# Antibody Fv against a predicted transcriptional regulator from Eubacteriales

Target, a predicted transcriptional regulator: MGLRLVIKLKDVLRERGLTQQQLAEMSGVRRPSISEFATNARTTINKEHLLAIAKALNIRDIRELIDIVDDEKG

Starting design, an antibody Fv with heavy chain H: and light chain L:, each numbered sequentially from its first residue: VH: QVQLQQSGPELVRPGVSVKISCKGSGYTFTDYWMHWVKQSHAKSLEWIGVFNPVNDITNYNQKFKGRATMTVDKSSSTAYMELARLTSEDSAIYYCARGQGPKGPPFNMDYWGQGTSVTVSS VL: DIVLTQSPASLAVSLGQRATISCRASESLEEDGMNFLNWFQQKPGQPPKLLISAASNLESGVPARFIGSGSGTDFSLNIHPVEEDDTAMYFCQQKVTLPLTFGGGTKLEIK

This is the structural model for those sequences.
């Protein structure tokens, strides 16, 4: 099975000119939790953190933050 | 075109409050963050804070927290900044400035109001 | 708070020559390969105008003779050739952390 989750947060932050610390300050999510999300470090995603991050970034389309990719398709 | 029109000059005594308005036009007001910046003289710029009208979250420079209050009236596309307990140190020009958005860098202040002069006289 | 120190405080440059303005930060302004530093121009009687973002990216409508460079803690704004319209105060500003902070400004005069 070649499917995996990709977290796009670092790309969004680069495009928006924001640091992870600034996102923490704007979203109310602790910086360590943002870092763990950005690096895809956990097997779970906290729904409250995801919503807070999306609100702070004015994102309503989840695919701007998370995508599913298939390693077997090029 | 994008325009930020601020309220007129204020001459006030120490200890009172002042409330400055900033009306945005030529863009979708609620899609863009609004910053407030103090300039005490031609060289000294200080960031007061930012209001995000998408989620109503504010961030204040700690130096102004508790004295500055930023609000927005979305129906009139107008941002407000109220500064309380004024002293002579608060005499300055106060600017509103729009952050780039809705998908741009919100901490890049691209359009600025004309400034509101506040003079605190003893 | 991150302190930005600009030098010189003022300079006078002949028309057509090069002006160089320095901005030094008390902490690195770099994260993930990006430098979170802006340059503003403020002409007399006007609000600041954003010239350069991300240390080196020209904002729309800004002439190519404005060149921003540097990384980490040391940044510069070069103006070459200097034109009469460039008489202004110039400010660097960091956005790597809140509060946003500005340098003390550099006055450029054309003579």
């Amino acid at each position: 099975m070649g499917l995996r989750l990709v977290i796009k947060l670092k790309d969004v932050l680069r495009e928006r000119g924001l640091t992870q610390q600034q996102l923490a300050e704007m979203s109310g999510v602790r910086r360590p939790s943002i870092s763990e999300f950005a690096t895809n470090a956990r097997t779970t995603i906290n729904k409250e953190h995801l919503l807070a991050i999306a609100k702070a970034l004015n994102i309503r389309d989840i695919r701007e933050l998370i995508d599913i990719v298939d390693d077997e398709k090029g | 075109q994008v325009q930020l029109q601020q309220s007129g000059p204020e001459l006030v005594r120490p200890g009172v409050s002042v409330k400055i308005s900033c009306k945005g036009s030529g863009y979708t007001f609620t899609d863009y963050w609004m910053h407030w910046v103090k300039q005490s003289h031609a060289k000294s710029l200080e960031w007061i804070g930012v209001f995000n009208p998408v989620n109503d979250i504010t961030n204040y420079n700690q130096k102004f927290k508790g004295r500055a209050t930023m609000t927005v009236d979305k129906s009139s596309s107008t941002a407000y900044m109220e500064l309380a307990r004024l002293t002579s140190e608060d005499s300055a020009i106060y600017y509103c400035a729009r952050g780039q958005g809705p998908k741009g860098p919100p901490f890049n202040m691209d359009y600025w109001g004309q400034g509101t002069s506040v003079t605190v006289s003893s | 708070d991150i302190v930005l120190t600009q030098s010189p405080a003022s300079l006078a440059v002949s028309l057509g020559q090069r002006a160089t303005i320095s901005c030094r930060a008390s902490e690195s302004l770099e994260e993930d390969g990006m430098n979170f530093l802006n340059w503003f121009q403020q002409k007399p009687g006007q609000p600041p105008k954003l010239l350069i973002s991300a240390a080196s990216n020209l904002e729309s409508g800004v002439p190519a003779r404005f060149i921003g460079s540097g990384s980490g803690t040391d940044f510069s704004l070069n103006i070459h050739p200097v034109e009469e319209d460039d008489t202004a105060m110039y400010f660097c500003q960091q956005k790597v952390t809140l509060p946003l902070t500005f340098g003390g400004g550099t006055k450029l005069e054309i003579k």

The structures and the effects on binding described here are all computed, presumably reasonable guesses from a prediction model, and none has been measured.

## 1. H:Pro106 to Tyr

This step changed H:Pro106, in CDR-H3. In the starting design its compact ring packed on target Arg16, at the end of a helix, and on target Leu18, in the loop that follows. Tyr is also nonpolar over much of its surface, but it is far larger and carries a hydroxyl group.

The mutant ranked worse than the starting design, which was kept. The model gave no reliable placement for Tyr106, so its new contacts cannot be read. The likeliest reason is size: a space that suited proline may not have had room for a tyrosine.

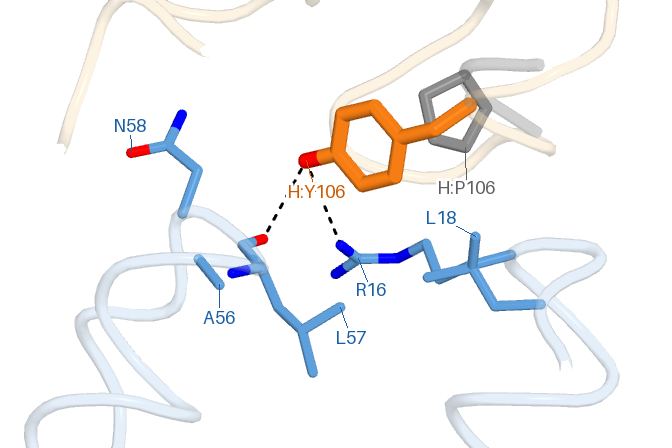
Close-up of H:Pro106 to Tyr, with the old side chain in gray, the new one in orange and target residues, including Arg16 and Leu18, in blue. Here and below, any dashes link polar atoms that lie close in one sampled model; some don't hold up in repeat predictions, and the text doesn't count them.

## 2. L:Phe36 to Val

L:Phe36, in CDR-L1, lay against the target loop made by Gly17, Leu18 and Thr19. The mutation to Val kept a nonpolar side chain but removed the aromatic ring and much of the bulk.

Predicted binding was reduced, and the starting design stayed the best so far. No dependable position for Val36 came out of the model. Valine probably offered too little surface to cover the stretch of loop that the phenylalanine ring had covered.

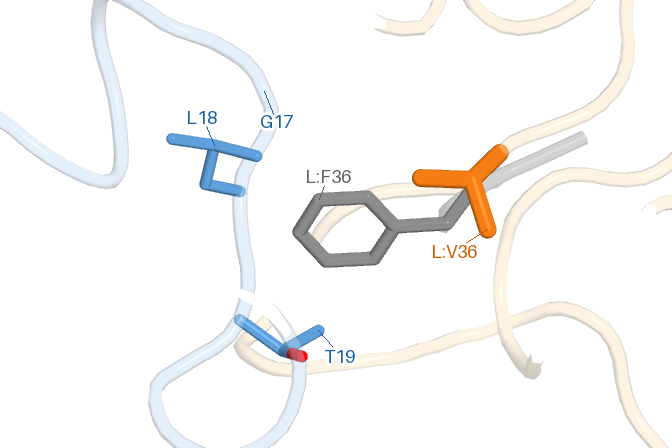
Close-up of L:Phe36 to Val beside target Gly17, Leu18 and Thr19.

## 3. L:Lys95 to Ile

L:Lys95, in CDR-L3, made a hydrogen bond to target Gln22 through its backbone, not its side chain. The mutation to Ile replaced a long, positively charged side chain with a branched, nonpolar one.

The change was predicted to be tolerated, ranking about level with the starting design, and it was not carried forward. The backbone hydrogen bond to target Gln22 was still there, as might be expected of a contact that does not use the side chain. On the heavy chain, H:Val54 no longer packed on target Asn58, and H:Asn59 no longer packed on target Met26.

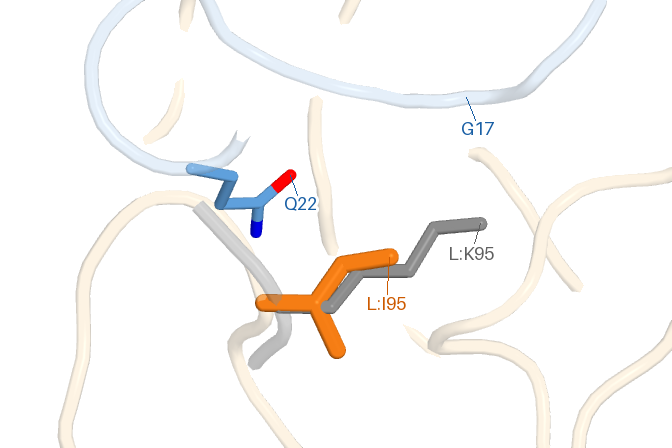
Close-up of L:Lys95 to Ile near target Gly17 and Gln22.

## 4. L:Leu98 to Arg

L:Leu98, also in CDR-L3, packed on target Glu25, a helix residue. Leucine is nonpolar and glutamate is negatively charged, so the contact made no use of the target's charge. The mutation to Arg put a long, positively charged side chain there.

This design ranked better than the start and became the best design so far, so L:Arg98 was carried into the steps that follow. The new side chain formed a salt bridge with target Glu25, and the pairing of opposite charges probably explains at least part of the gain.

Other contacts shifted as well. H:Asp31 gained a hydrogen bond to target Asn58, H:Val54 now packed on target Lys55, and the side chain of H:Asn55 bonded to the backbone of target Met26. In exchange, L:Glu31 lost its hydrogen bond to the backbone of target Gln20, and L:Val96 lost its contacts with target Thr19.

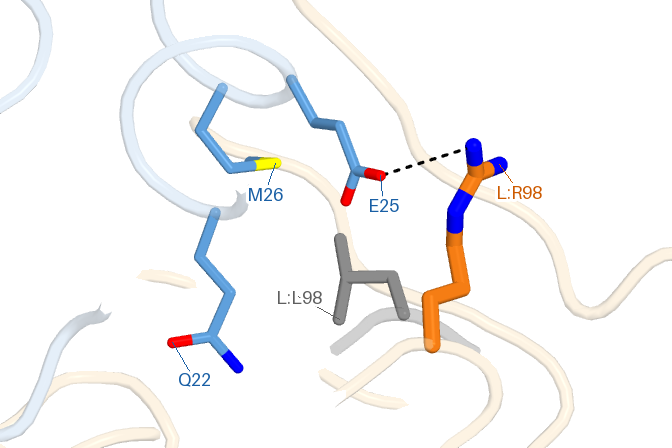
Close-up of L:Leu98 to Arg near target Gln22, Glu25 and Met26.

## 5. H:Pro105 to Asn

H:Pro105, in CDR-H3, packed on target Arg16, next to the contacts made by H:Pro106. The mutation to Asn exchanged a nonpolar ring for a polar amide side chain.

It was predicted to be strongly damaging, and the design with L:Arg98 remained the best so far. The model did not place Asn105 with any confidence. The probable loss is proline's nonpolar surface, which had rested against target Arg16.

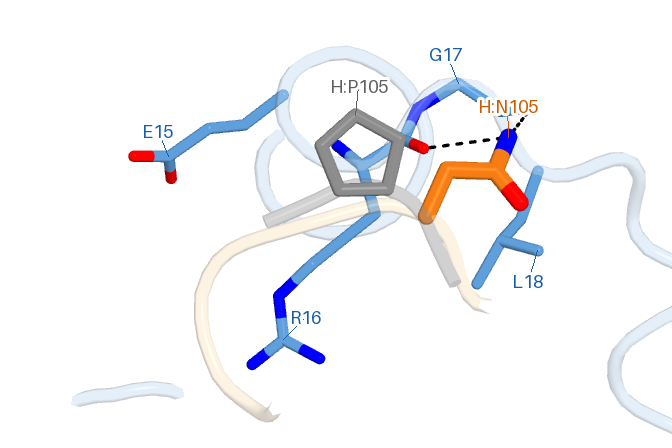
Close-up of H:Pro105 to Asn near target Glu15, Arg16, Gly17 and Leu18.

## 6. H:Val50 to Ile

H:Val50, in CDR-H2, packed on target Met26, a helix residue that several heavy-chain side chains shared. The mutation to Ile was about as conservative as a mutation can be: still branched and nonpolar, only slightly larger.

Even so, the mutant ranked far worse than the best design so far and was dropped. Its contacts could not be read, because the predicted placement was unreliable. Since polarity did not change, the small increase in size is the natural suspect, which would mean a close fit around target Met26.

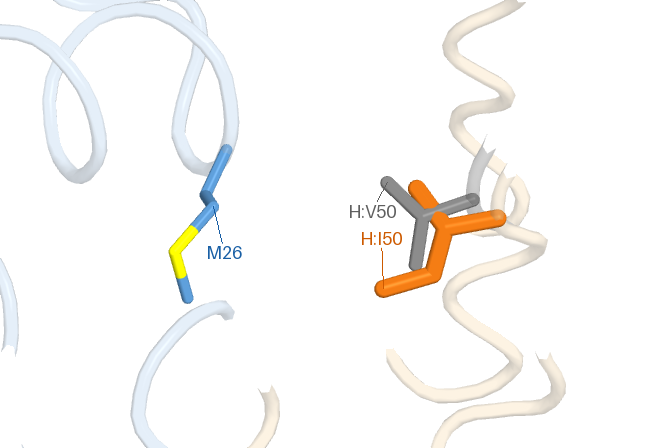
Close-up of H:Val50 to Ile facing target Met26.

## 7. L:Lys95 to Ile, with L:Arg98 present

This step repeated the mutation of step 3, now in the design carrying L:Arg98. As before, L:Lys95 made a backbone hydrogen bond to target Gln22.

This time predicted binding was greatly reduced, and L:Lys95 was kept. No trustworthy pose was available for Ile95. The same mutation had made no clear difference beside L:Leu98, so its effect seems to depend on the surrounding residues. The contacts do not show why.

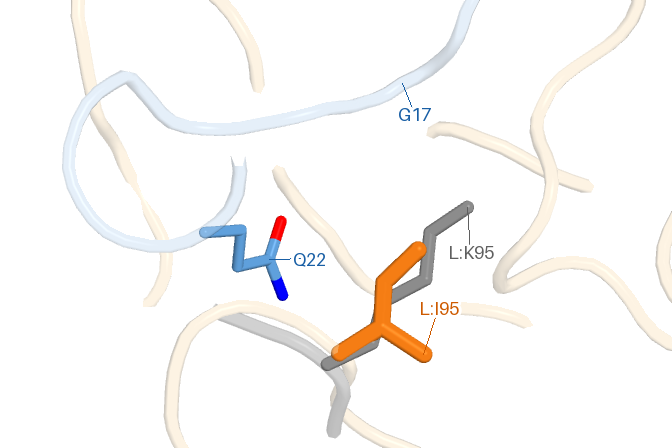
Close-up of L:Lys95 to Ile in the design carrying L:Arg98, near target Gly17 and Gln22.

## 8. H:Asn52 to Met

In the best design so far, the side chain of H:Asn52, in CDR-H2, formed a hydrogen bond to the backbone of target Ala56. The mutation to Met swapped a polar amide for a longer, nonpolar side chain.

The result ranked far worse, and H:Asn52 was retained. Met52 held no steady contact with the target. H:Asp31 also lost its hydrogen bond to target Asn58, while H:Val50 stopped packing on target Met26 and H:Ile57 on target Ser27. New hydrogen bonds from H:Lys103 to the backbone of target Asn58, and from L:Glu31 to that of target Gln20, did not make up for this. The loss of asparagine's polar group is the likely root of the problem.

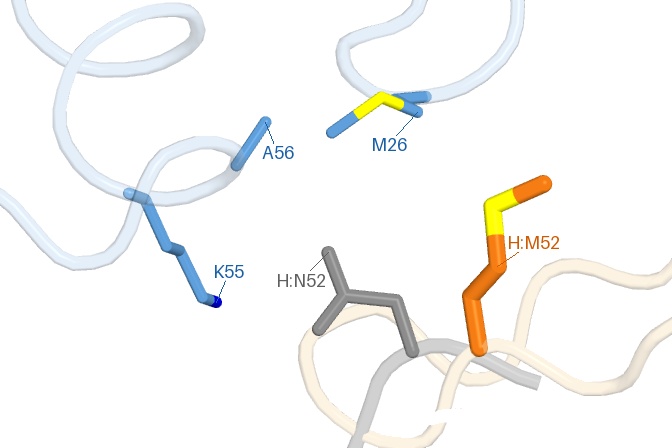
Close-up of H:Asn52 to Met near target Met26, Lys55 and Ala56.

## 9. H:Pro102 to Gln

H:Pro102, near the start of CDR-H3, made a backbone hydrogen bond to target Arg16. The mutation to Gln replaced its ring with a longer, flexible, polar side chain.

Predicted to be strongly damaging, the mutation was not kept. Gln102 had no dependable placement. The original hydrogen bond did not involve the side chain, so the listed contacts do not explain so large a drop.

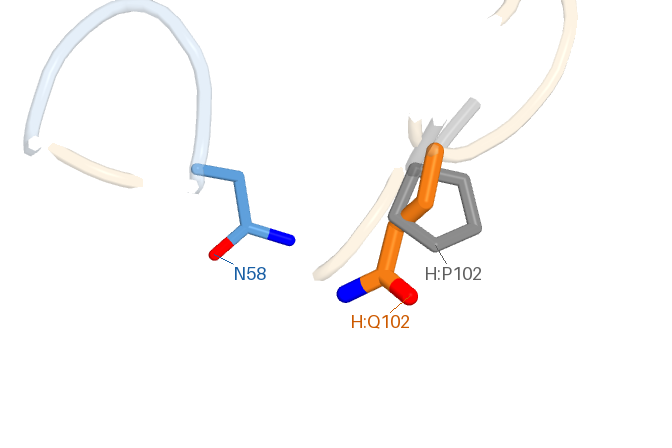
Close-up of H:Pro102 to Gln, with target Asn58 drawn.

## 10. H:Val54 to Gln

H:Val54, in CDR-H2, packed on target Lys55, near the end of a helix. The mutation to Gln brought in a longer, polar side chain.

The mutant ranked far worse, leaving the best design so far as it was. The model offered no convincing position for Gln54. Valine's compact packing against target Lys55 was probably lost and not replaced.

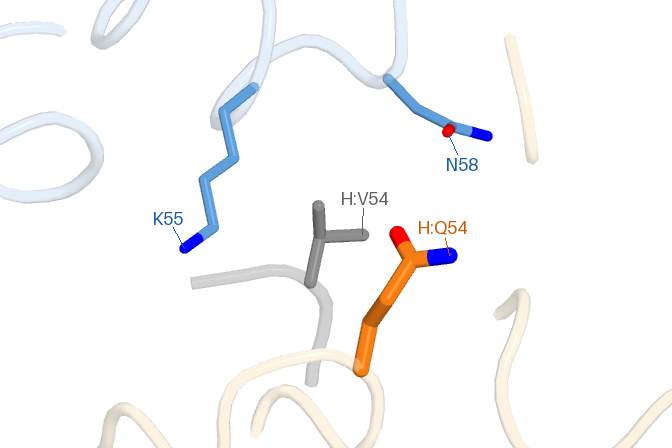
Close-up of H:Val54 to Gln near target Lys55 and Asn58.

## 11. H:Gly104 to Leu

H:Gly104 sat in the middle of CDR-H3 and made only marginal contact with target Arg16. The mutation to Leu added a sizeable nonpolar side chain where there had been none.

Predicted binding was much reduced, so the glycine stayed. Where Leu104 would sit could not be predicted reliably. Added bulk is the likely difficulty, either against the target or within the loop itself, and the contacts cannot say which.

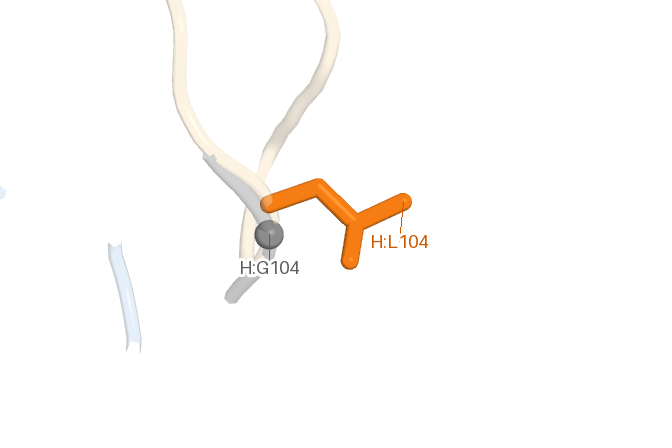
Close-up of H:Gly104 to Leu, where no target residue is close enough to be drawn.

## 12. H:Trp33 to Tyr

H:Trp33, in CDR-H1, packed on target Met26 with its large double ring. The mutation to Tyr preserved aromatic character but gave a smaller ring system with a hydroxyl group.

This ranked far worse than the best design so far, and the tryptophan was kept. The pose of Tyr33 was too uncertain to interpret. As both residues are aromatic, that property alone was evidently not enough, and the smaller nonpolar surface facing target Met26 is a plausible cause.

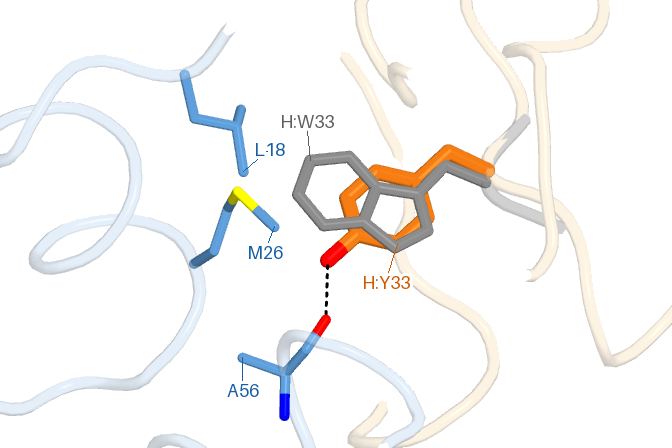
Close-up of H:Trp33 to Tyr near target Leu18, Met26 and Ala56.

## 13. H:Pro105 to Gly

Position H:105 was tested again, this time by removing the side chain. H:Pro105 still packed on target Arg16 in the best design so far, and the mutation to Gly left almost nothing to pack with.

The mutation was predicted to be damaging, though the drop was smaller than with Asn in step 5, and it was not carried forward. Gly105 made only a faint contact with target Arg16. H:Lys103 lost its salt bridge with target Glu64, while H:Trp33 gained packing on target Leu18. Like Asn, Gly lacks proline's nonpolar ring, which probably accounts for some of the loss in both cases.

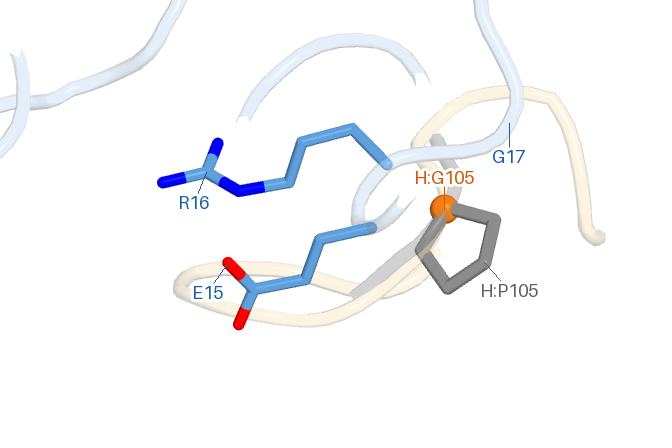
Close-up of H:Pro105 to Gly near target Glu15, Arg16 and Gly17.

## 14. H:Val54 to Pro

H:Val54, which packed on target Lys55, was mutated again. Unlike the Gln of step 10, Pro is nonpolar and close to valine in size.

The outcome was again far worse, and H:Val54 stayed. Pro54 kept no steady contact with the target. H:Asp31 lost its hydrogen bond to target Asn58, H:Val50 its packing on target Met26, and H:Asn55 its hydrogen bond to the backbone of that same methionine. L:Glu31 regained its hydrogen bond to the backbone of target Gln20. Polarity cannot be the whole story here, because a nonpolar replacement failed too. What the mutants probably shared was the loss of valine's particular fit against target Lys55.

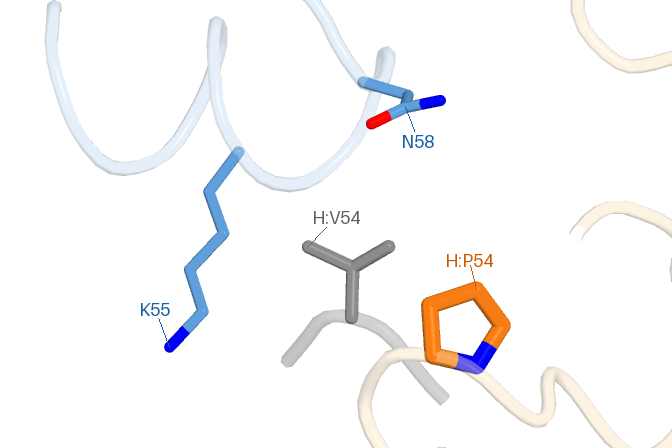
Close-up of H:Val54 to Pro near target Lys55 and Asn58.

## 15. H:Phe107 to Ile

H:Phe107, in CDR-H3, packed on target Leu18 and Gln22. The mutation to Ile kept the position nonpolar but replaced a flat aromatic ring with a smaller, branched chain.

Predicted binding fell sharply, and the phenylalanine was retained. The model did not commit to a pose for Ile107. The loss of aromatic surface across target Leu18 and Gln22 is the probable reason.

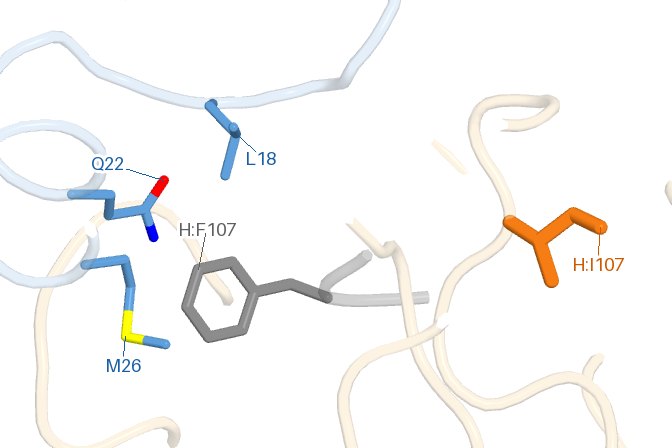
Close-up of H:Phe107 to Ile, with the variant laid onto the earlier design's pose, near target Leu18, Gln22 and Met26.

## 16. L:Glu31 to Tyr

L:Glu31, in CDR-L1, packed on target Thr19 in the best design so far. The mutation to Tyr removed a negative charge and supplied an aromatic ring with a polar hydroxyl group.

It was predicted to be highly advantageous, ranking far better than the design before it, and it was carried forward. Tyr31 still packed on target Thr19, and its side chain also formed a hydrogen bond to the backbone of target Gln20. Next to it, L:Asp32 gained a salt bridge with target Arg14. Tyrosine's mix of nonpolar ring and polar group probably suited this spot, although the change at L:Asp32 may have contributed as well.

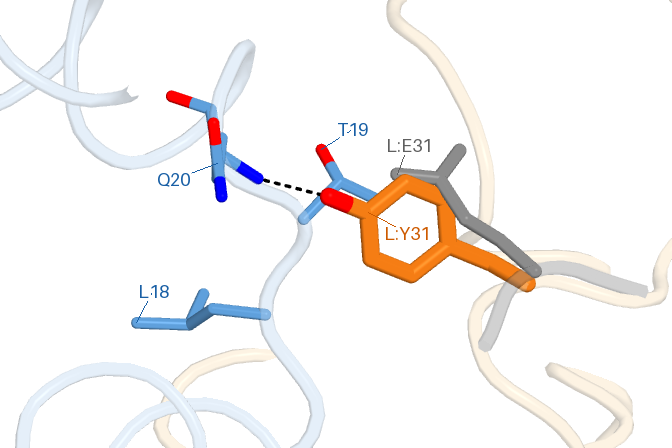
Close-up of L:Glu31 to Tyr near target Leu18, Thr19 and Gln20.

## The best design overall

The best design overall was the one from step 16. It differed from the start by L:Leu98 to Arg and L:Glu31 to Tyr, and it ranked far better than the starting design.

Final design: VH: QVQLQQSGPELVRPGVSVKISCKGSGYTFTDYWMHWVKQSHAKSLEWIGVFNPVNDITNYNQKFKGRATMTVDKSSSTAYMELARLTSEDSAIYYCARGQGPKGPPFNMDYWGQGTSVTVSS VL: DIVLTQSPASLAVSLGQRATISCRASESLEYDGMNFLNWFQQKPGQPPKLLISAASNLESGVPARFIGSGSGTDFSLNIHPVEEDDTAMYFCQQKVTRPLTFGGGTKLEIK

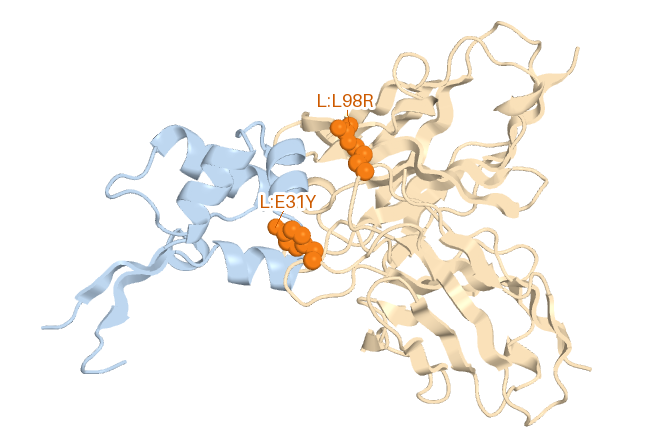
The whole final complex, with the target in pale blue, the binder in pale orange and the side chains that differ from the start as orange spheres.

## What this target wants from a binder

The predictions favor a nonpolar heavy-chain surface around target Met26 and Leu18. H:Trp33 and H:Phe107 appear to need their large aromatic side chains, and H:Val50 did not accept even a slightly larger one. At H:54, valine against target Lys55 was preferred to both Gln and Pro.

Around target Arg16, the predictions favor the prolines of CDR-H3. H:Pro105 outranked both Asn and Gly, and H:Pro106 outranked Tyr. H:Pro102 and H:Gly104 were also best left alone, though the reason at H:102 is unclear. At H:52, a polar side chain able to bond to the backbone of target Ala56 is favored over a nonpolar one.

On the light chain, L:Phe36 is favored as a broad aromatic cover for the loop from target Gly17 to Thr19. L:31 favors Tyr over Glu, and L:98 favors a positive charge facing target Glu25. L:Lys95 is the safer choice once L:Arg98 is present, even though Ile was tolerated before.

The things to avoid are extra bulk in CDR-H3, smaller side chains in place of the large aromatic ones, and the loss of polar side chains that bond to the target's backbone. Most positions saw only one or two replacements, so these remain modelled preferences, not firm rules.